# Side-chain replacements in a minibinder against a putative Brucella hemocin immunity protein

The starting design is an 82-residue minibinder with four helices, modelled against a putative hemocin immunity protein from Brucella, or possibly one domain of it. All structures and binding outcomes here are computed predictions, with no assay behind them.

Target sequence: MEANGKIGPHQGIELKLMLEGKKPLAKFAADNGITAEQLGDADFAPYVKSGRIKQFTVQKFDGFVEWRIYCLPGEEWRAKLCVLMLEKGDDPYFRNLFDENDLHRIDGALLGYEKSDVEFFIETITKRRMQLTGQSI

Starting binder sequence: MDEIDRLLSLGFSKEAYKLIEEFVKEYRKLYRKLGKKQRKKVDEVRKKIWIEVKEIFPHPFFYGSFLVVLVLLISYIKYLLR

Here is the predicted structure of the unmutated complex.
Amino acid sequence: MEANGKIGPHQGIELKLMLEGKKPLAKFAADNGITAEQLGDADFAPYVKSGRIKQFTVQKFDGFVEWRIYCLPGEEWRAKLCVLMLEKGDDPYFRNLFDENDLHRIDGALLGYEKSDVEFFIETITKRRMQLTGQSI
Amino acid sequence: MDEIDRLLSLGFSKEAYKLIEEFVKEYRKLYRKLGKKQRKKVDEVRKKIWIEVKEIFPHPFFYGSFLVVLVLLISYIKYLLR
């Protein structure tokens, strides 16, 4: 019963959870023309300025997408791994090292999601792909 | 099956990354055909679509959600160029 997961359980409450010490890292993705107010991460700015939250950025797809990654002090190793995964996400040698679902598990763990929520997401996309390809079981 | 649902299901797949590159190239090709006023409209629509898709689809669907944004945006520009 308690194995049931949710899709997006931290959406809209990332900063609150981080300030409570319940979430070590959050990330947001936008094109480079979207303001933090429009994307929803504007409230991080005073905490980044004060040093209570650390910020990292990654540009992908020739600058079309900007990732903003926020972590608690002492959790920078998580952010650096997120940066590596984003920078190498389209590298064929990186992709040959990791199963796609293991990348989702790593990503979810870095973000502080419960394992059941991560597994529910993986199950959801796996079932949908099987239906779309006509493959079952 | 709905094209949107298919795109959302791609996750961290190699196909998702390949499609993003292809759609970004297509977007840029079409964007260059627009006049200055049309480009300003497209920039405004792009931001609105990003916000709407983010609200509808939770963060774990990001890569699929980004593909949905690109498909909608490409369709909009093609409509402007008709």

Binder helix 1 and the following loop lie against the target helices bearing Glu100, His104 and Arg129. Helices 2 and 4 flank target Phe61 and Phe64, while helix 3 crosses the stretch from target Ala29 to Leu39. Each mutant carries replacements in the binder and is compared with the baseline, the best design up to that point.

## 1. p.Lys14Val, p.Glu21Asn and p.Phe66Trp

In binder helix 2, Lys14 contacts target Arg95 and Asn96, and Glu21 lies near the like-charged target Asp90. Binder Phe66, in helix 4, packs against target Phe61, Phe64 and Val65. Owing to these replacements, the complex is predicted to weaken. No reliable pose emerges, and their effects cannot be separated.

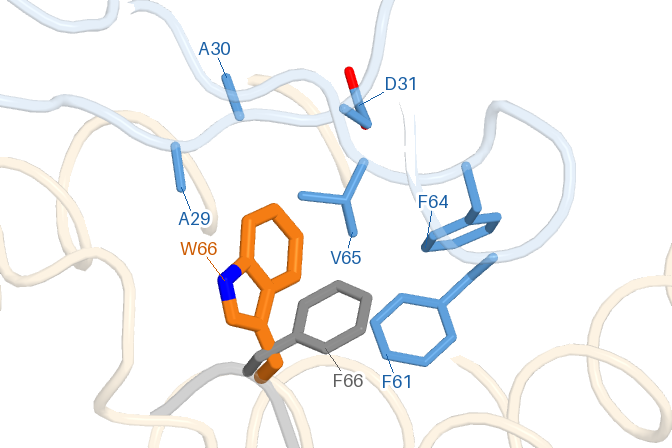
p.Phe66Trp on the baseline pose near target Phe61, Phe64 and Val65, with the old side chain gray, the new one orange and target residues blue. Throughout, dashed lines are the polar contacts of just the one model drawn; the description keeps to bonds found in a majority of the models.

## 2. p.Phe61Asp

Binder Phe61, a loop residue, rests on target Ile7 and Phe121. The aspartate variant should bind less tightly than the baseline. Its placement is uncertain, but a charge probably suits these nonpolar neighbours poorly.

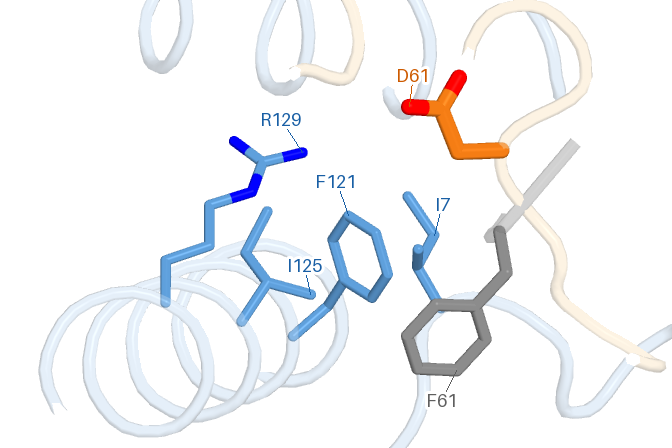
p.Phe61Asp with target Ile7, Phe121 and Ile125.

## 3. p.Ser9Met, p.Ser13Ala and p.Arg46Ser

Binder Ser9 makes a backbone hydrogen bond to target Arg129, and binder Ser13 only grazes the target. Binder Arg46, in helix 3, forms a salt bridge with target Asp31 and leans on target Phe64. The modelled interaction loses strength against the baseline. The pose is unresolved, and removal of the salt bridge is one possible cause.

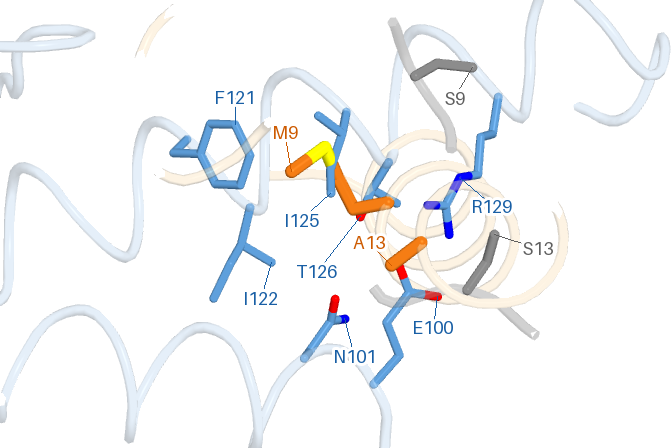
p.Ser9Met and p.Ser13Ala on the baseline pose near target Glu100 and Arg129.

## 4. p.Tyr27Leu

Binder Tyr27, in helix 2, packs against target Phe64. Predicted affinity declines from the baseline. No dependable pose results, though leucine may lack the reach to cover that ring.

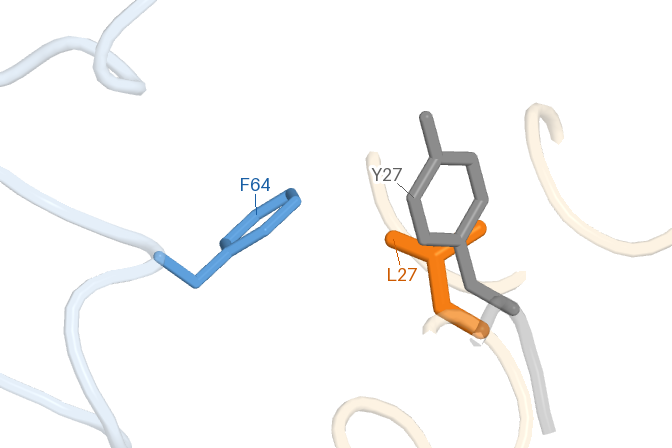
p.Tyr27Leu with target Phe64.

## 5. p.Phe12Ser, p.Trp50Ile and p.Ile51His

Binder Phe12, in the first loop, touches target Glu100, Leu103, His104 and Asp107. In binder helix 3, Trp50 covers target Ala29 to Asp31 and Ile34, and Ile51 meets target Gln38. With these replacements, the complex is expected to weaken. The mutant has no well-defined pose, and no single change can be blamed.

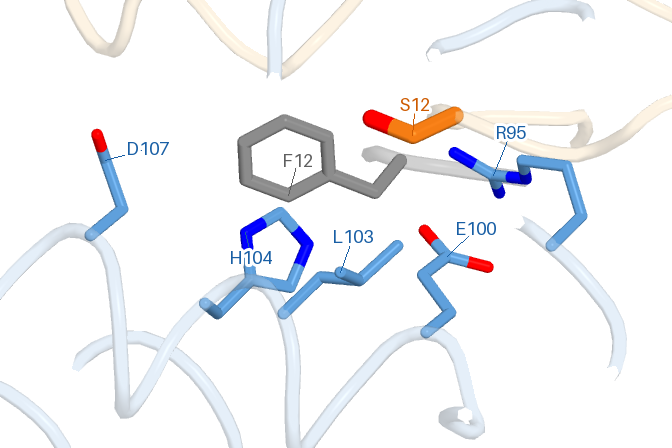
p.Phe12Ser with target Glu100, Leu103, His104 and Asp107.

## 6. p.Ser9Lys

Binder Ser9, in helix 1, holds a backbone hydrogen bond to target Arg129. The lysine variant should bind about as well as the baseline, which is retained. The pose shifts and Lys9 reaches target Leu132 and Thr133. New contacts apparently offset several lost backbone hydrogen bonds.

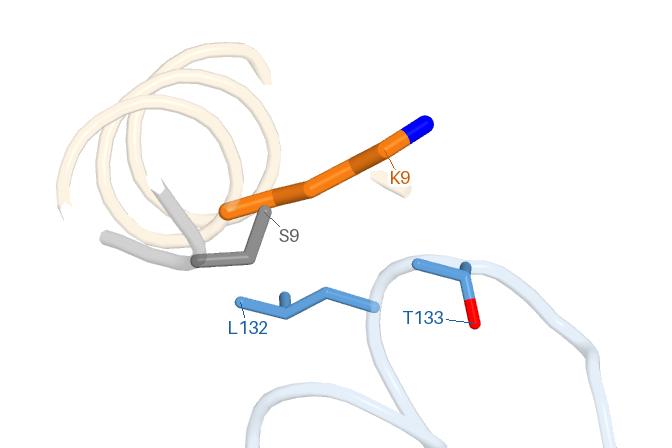
p.Ser9Lys near target Leu132 and Thr133, with the old binder laid onto the new pose.

## 7. p.Phe12Asn

Besides its ring contacts, binder Phe12 makes backbone hydrogen bonds to target Arg95, Glu100 and His104. The predicted interaction gains strength, and this mutant becomes the baseline. Asn12 keeps the bonds to Arg95 and Glu100 but packs only on Glu100, while binder Trp50 gains target Phe64 and Val65. A compact amide may suit this charged area and let the binder settle differently.

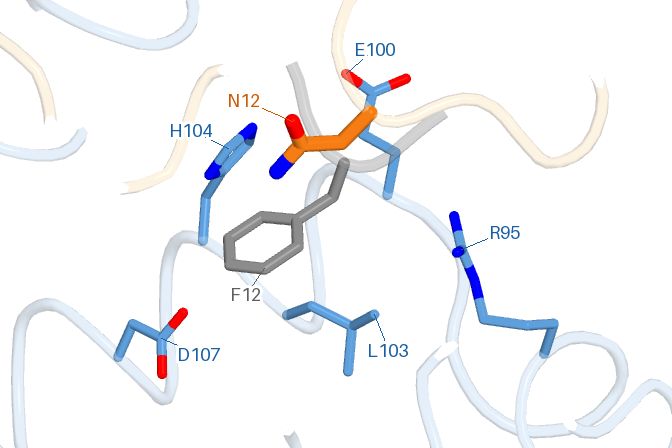
p.Phe12Asn with target Arg95, Glu100 and His104.

## 8. p.Asp5Asn

Binder Asp5, in helix 1, pairs with target Arg128 and touches target Leu132. Computed affinity shows no real departure from the baseline, so the replacement is not kept. Asn5 retains only the Leu132 contact, suggesting that the salt bridge contributes little.

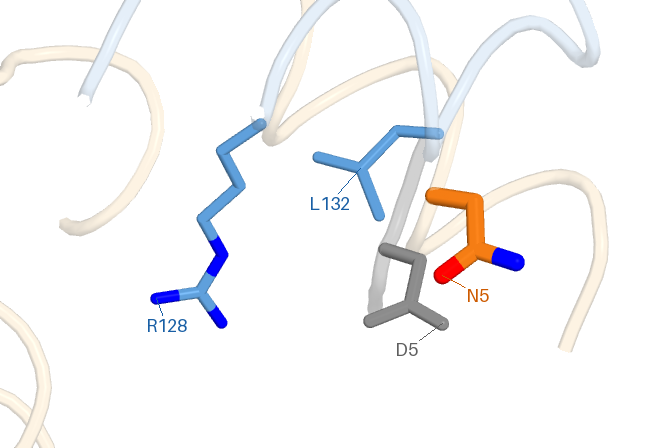
p.Asp5Asn with target Arg128 and Leu132.

## 9. p.Leu10Glu, p.Ser13Met and p.Trp50Met

Binder Leu10 and Ser13 only brush the target. Binder Trp50 hydrogen-bonds to the backbone of target Ala29 and packs broadly, including on target Ile34, Phe64 and Val65. Owing to these replacements, the modelled complex weakens sharply. No credible pose is found. Losing the broad indole is a plausible cause, though it is not isolated.

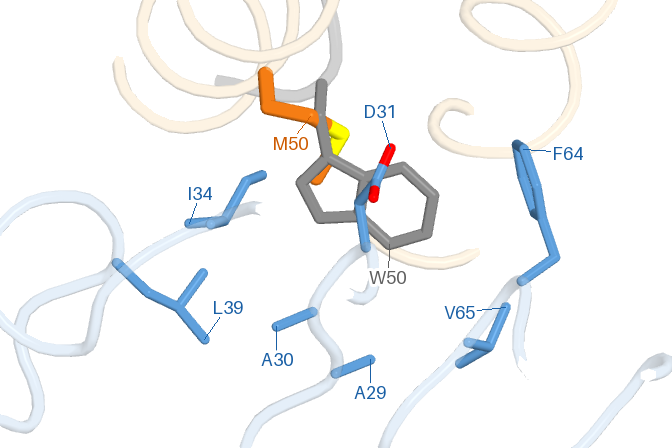
p.Trp50Met on the baseline pose near target Ala29, Ile34 and Phe64.

## 10. p.Tyr27Phe, p.Lys47Gln and p.Phe66Asp

Binder Tyr27 now just skims target Phe64, binder Lys47 touches target Ile34, and binder Phe66 sits on target Ala29, Val65 and Trp67. The variant should bind far less tightly than the baseline. Its pose is undetermined. Aspartate among nonpolar groups could be costly, but the other changes may also contribute.

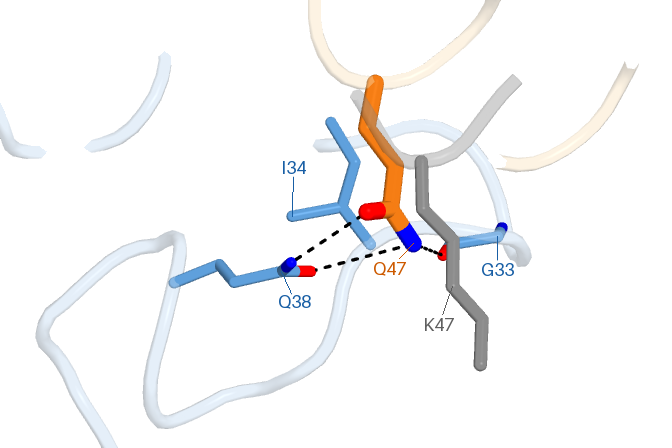
p.Lys47Gln with target Gly33, Ile34 and Gln38.

## 11. p.Lys54Arg

Binder Lys54, in helix 3, lies against target Leu39. The predicted interaction keeps about the strength of the baseline, which stands. Arg54 preserves the charge and packing and adds a hydrogen bond to the Leu39 backbone, with no evident net benefit.

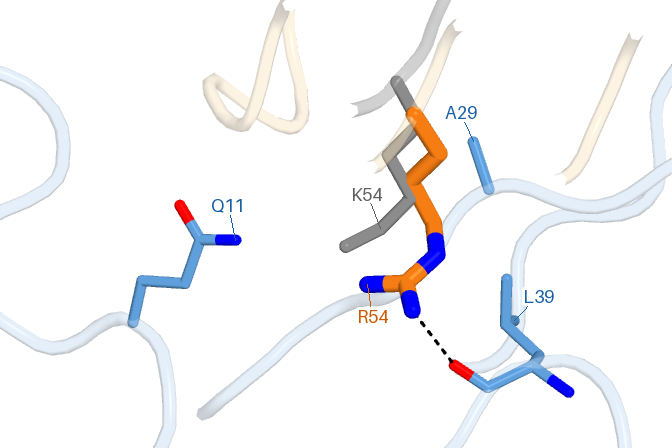
p.Lys54Arg with target Gln11, Ala29 and Leu39.

## 12. p.Ile20Met

Binder Ile20, in helix 2, packs against target Phe61. Predicted affinity improves greatly, making this the new baseline. Met20 keeps that partner, and binder Val24 and Tyr63 now join it there, although binder Trp50 loses some contacts. Flexible, unbranched methionine probably lets helices 2 and 4 close more snugly around the target ring.

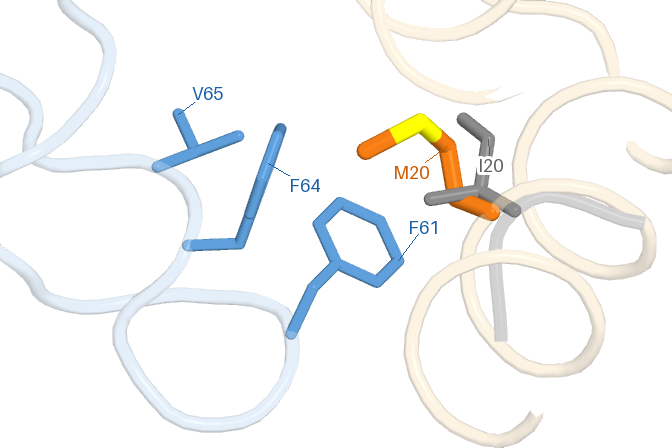
p.Ile20Met with target Phe61, Phe64 and Val65.

## 13. p.Tyr63Phe

Binder Tyr63, in helix 4, packs on target Phe61, Val65 and Trp67 and hydrogen-bonds to Trp67. Owing to this replacement, the complex is predicted to weaken. Phe63 loses the hydrogen bond and the Val65 contact, so the hydroxyl likely helps anchor the ring.

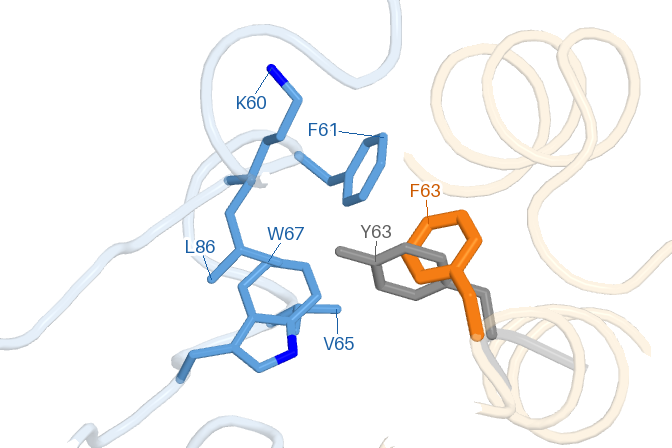
p.Tyr63Phe with target Phe61, Val65 and Trp67.

## 14. p.Tyr17Ile

Binder Tyr17, in helix 2, spans target Phe61, Gly89 and Asp90. The isoleucine variant should bind much less tightly than the baseline. Ile17 still touches Phe61 and Asp90 but misses Gly89. A flat ring may fill this site better, although the contacts hardly account for so large a drop.

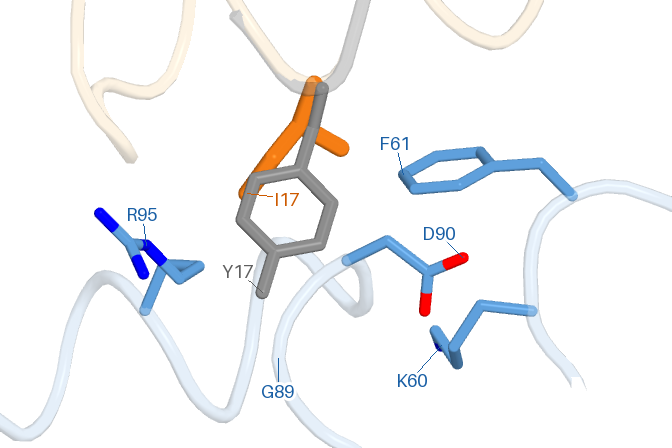
p.Tyr17Ile with target Phe61, Gly89 and Asp90.

## 15. p.Arg46Ile

Binder Arg46 pairs with target Asp31 and packs against target Phe64. The computed interaction loses considerable strength against the baseline, and no trustworthy pose remains. Isoleucine, like the serine in mutant 3, lacks the length and positive charge that this site appears to need.

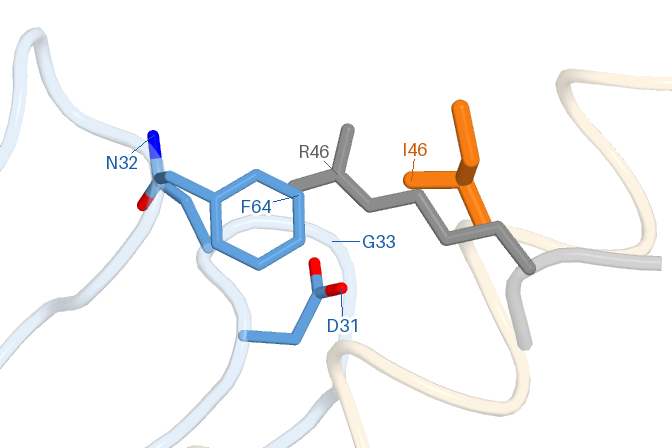
p.Arg46Ile on the baseline pose near target Asp31 and Phe64.

## 16. p.Trp50Tyr

Binder Trp50 now covers target Ala30, Asp31 and Ile34. Predicted affinity is essentially unchanged, and tryptophan stays. Tyr50 packs on Asp31 and Ile34 and hydrogen-bonds to the backbone of target Ala29, so another aromatic ring seems able to serve here.

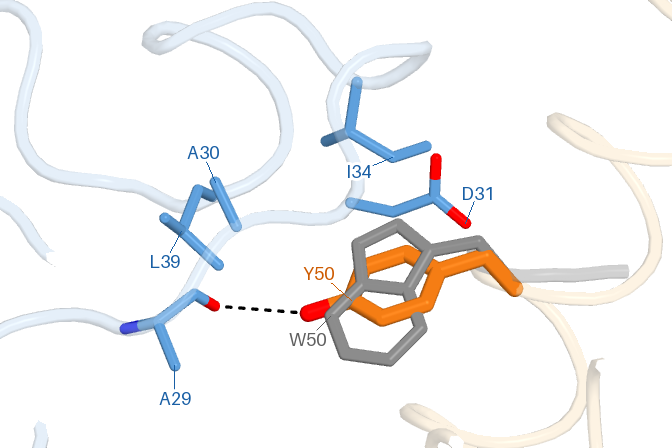
p.Trp50Tyr with target Ala29, Asp31 and Ile34.

## 17. p.Asn12Met

Binder Asn12 makes backbone hydrogen bonds to target Arg95 and Glu100. With methionine, the complex is expected to weaken. Met12 trades the Glu100 bond for one to target His104 and packs on target Leu103, His104 and Asp107, much as phenylalanine does. Nonpolar bulk again appears less suitable than asparagine, despite touching more of the target.

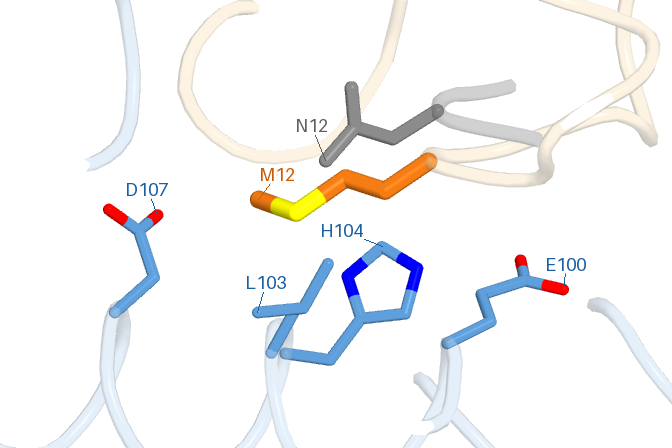
p.Asn12Met with target Glu100, Leu103, His104 and Asp107.

## 18. p.Asp5Glu, p.Ile51Val and p.Phe61His

Binder Asp5 touches target Leu132, binder Ile51 grazes target Ile34 and Gln38, and binder Phe61 packs on target Lys27, Asp107, Leu111 and Phe121. The variant should bind less tightly than the baseline. Glu5 and Val51 change little locally, whereas His61 exchanges its packing for a hydrogen bond to the Lys27 backbone. That exchange is the likeliest cause, and would agree with mutant 2.

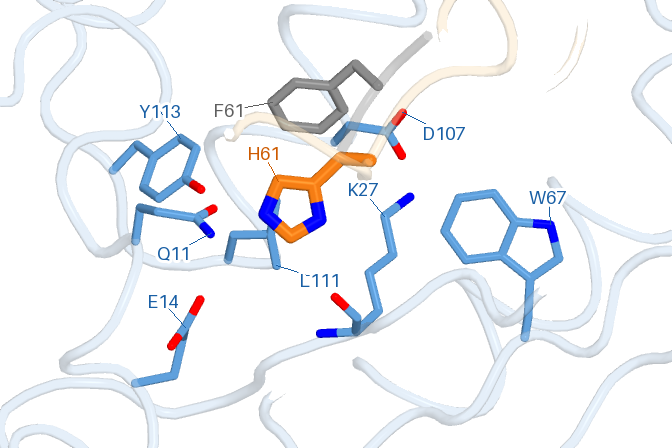
p.Phe61His with target Lys27, Asp107 and Leu111.

## 19. p.Ile51Phe, p.Pro60Ala and p.Ser65Phe

Binder Ile51 makes only glancing contact with target Ile34 and Gln38, as does binder Pro60 with target Lys27 and Trp67. Binder Ser65, in helix 4, has no stable target partner. The predicted interaction gains strength over the baseline, and all three replacements are kept. Phe51 packs on Ile34 and Gln38, while Ala60 and Phe65 make no persistent target contact. Binder Phe61 gains target Ile125, and binder Phe62 gains target Trp67. Fuller packing at position 51 may help, but the other replacements could act through the binder's shape.

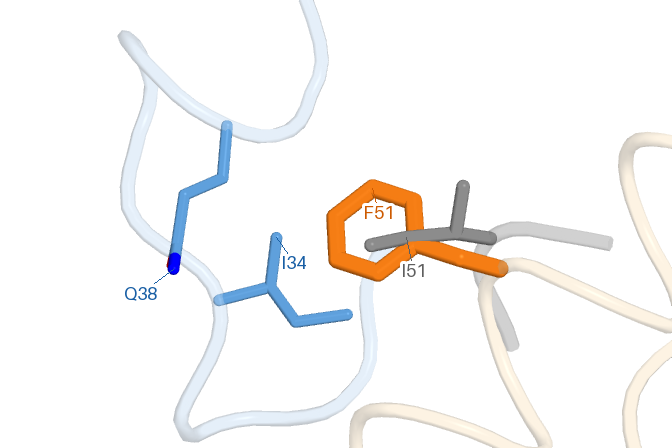
p.Ile51Phe with target Ile34 and Gln38.

## What the predictions favor

The best design is mutant 19, carrying p.Phe12Asn, p.Ile20Met, p.Ile51Phe, p.Pro60Ala and p.Ser65Phe. Its interface is confidently modelled, and it is predicted to bind far better than the starting design.

Final binder sequence: MDEIDRLLSLGNSKEAYKLMEEFVKEYRKLYRKLGKKQRKKVDEVRKKIWFEVKEIFPHAFFYGFFLVVLVLLISYIKYLLR

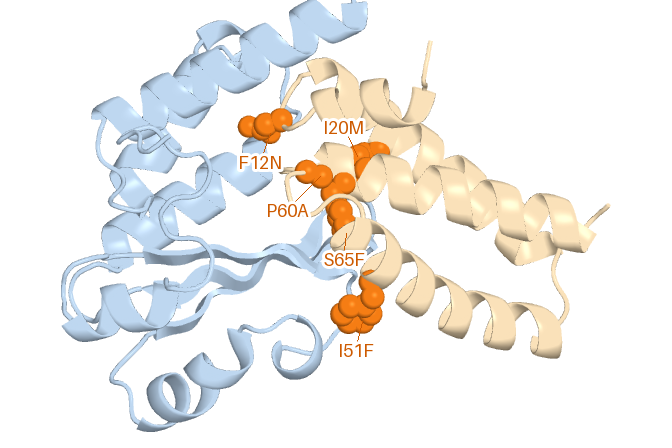
The whole final complex, with the target pale blue, the binder pale orange and side chains that differ from the start as orange spheres.

The predictions favor close packing around target Phe61, Phe64 and Trp67. On the binder, that means tyrosine at 17, flexible methionine at 20, and tyrosine at 63, whose hydroxyl bonds to target Trp67. Binder Tyr27 and Phe66 are also worth keeping, although position 66 is changed only in combinations.

Near target Asp31 and Ile34, the models favor arginine at binder position 46 and tryptophan or tyrosine at 50. Phenylalanine at 51 has support only together with Ala60 and Phe65. Binder position 61 fares best as phenylalanine, facing target Phe121, and position 12 as asparagine, beside target Arg95. Binder positions 5, 9 and 54 tolerate the single replacements tried, without predicted gain.

The changes to avoid are nonpolar bulk at binder position 12, aliphatic replacements for Tyr17 or Tyr27, loss of the charge at 46, an acidic side chain at 61 and removal of the hydroxyl at 63.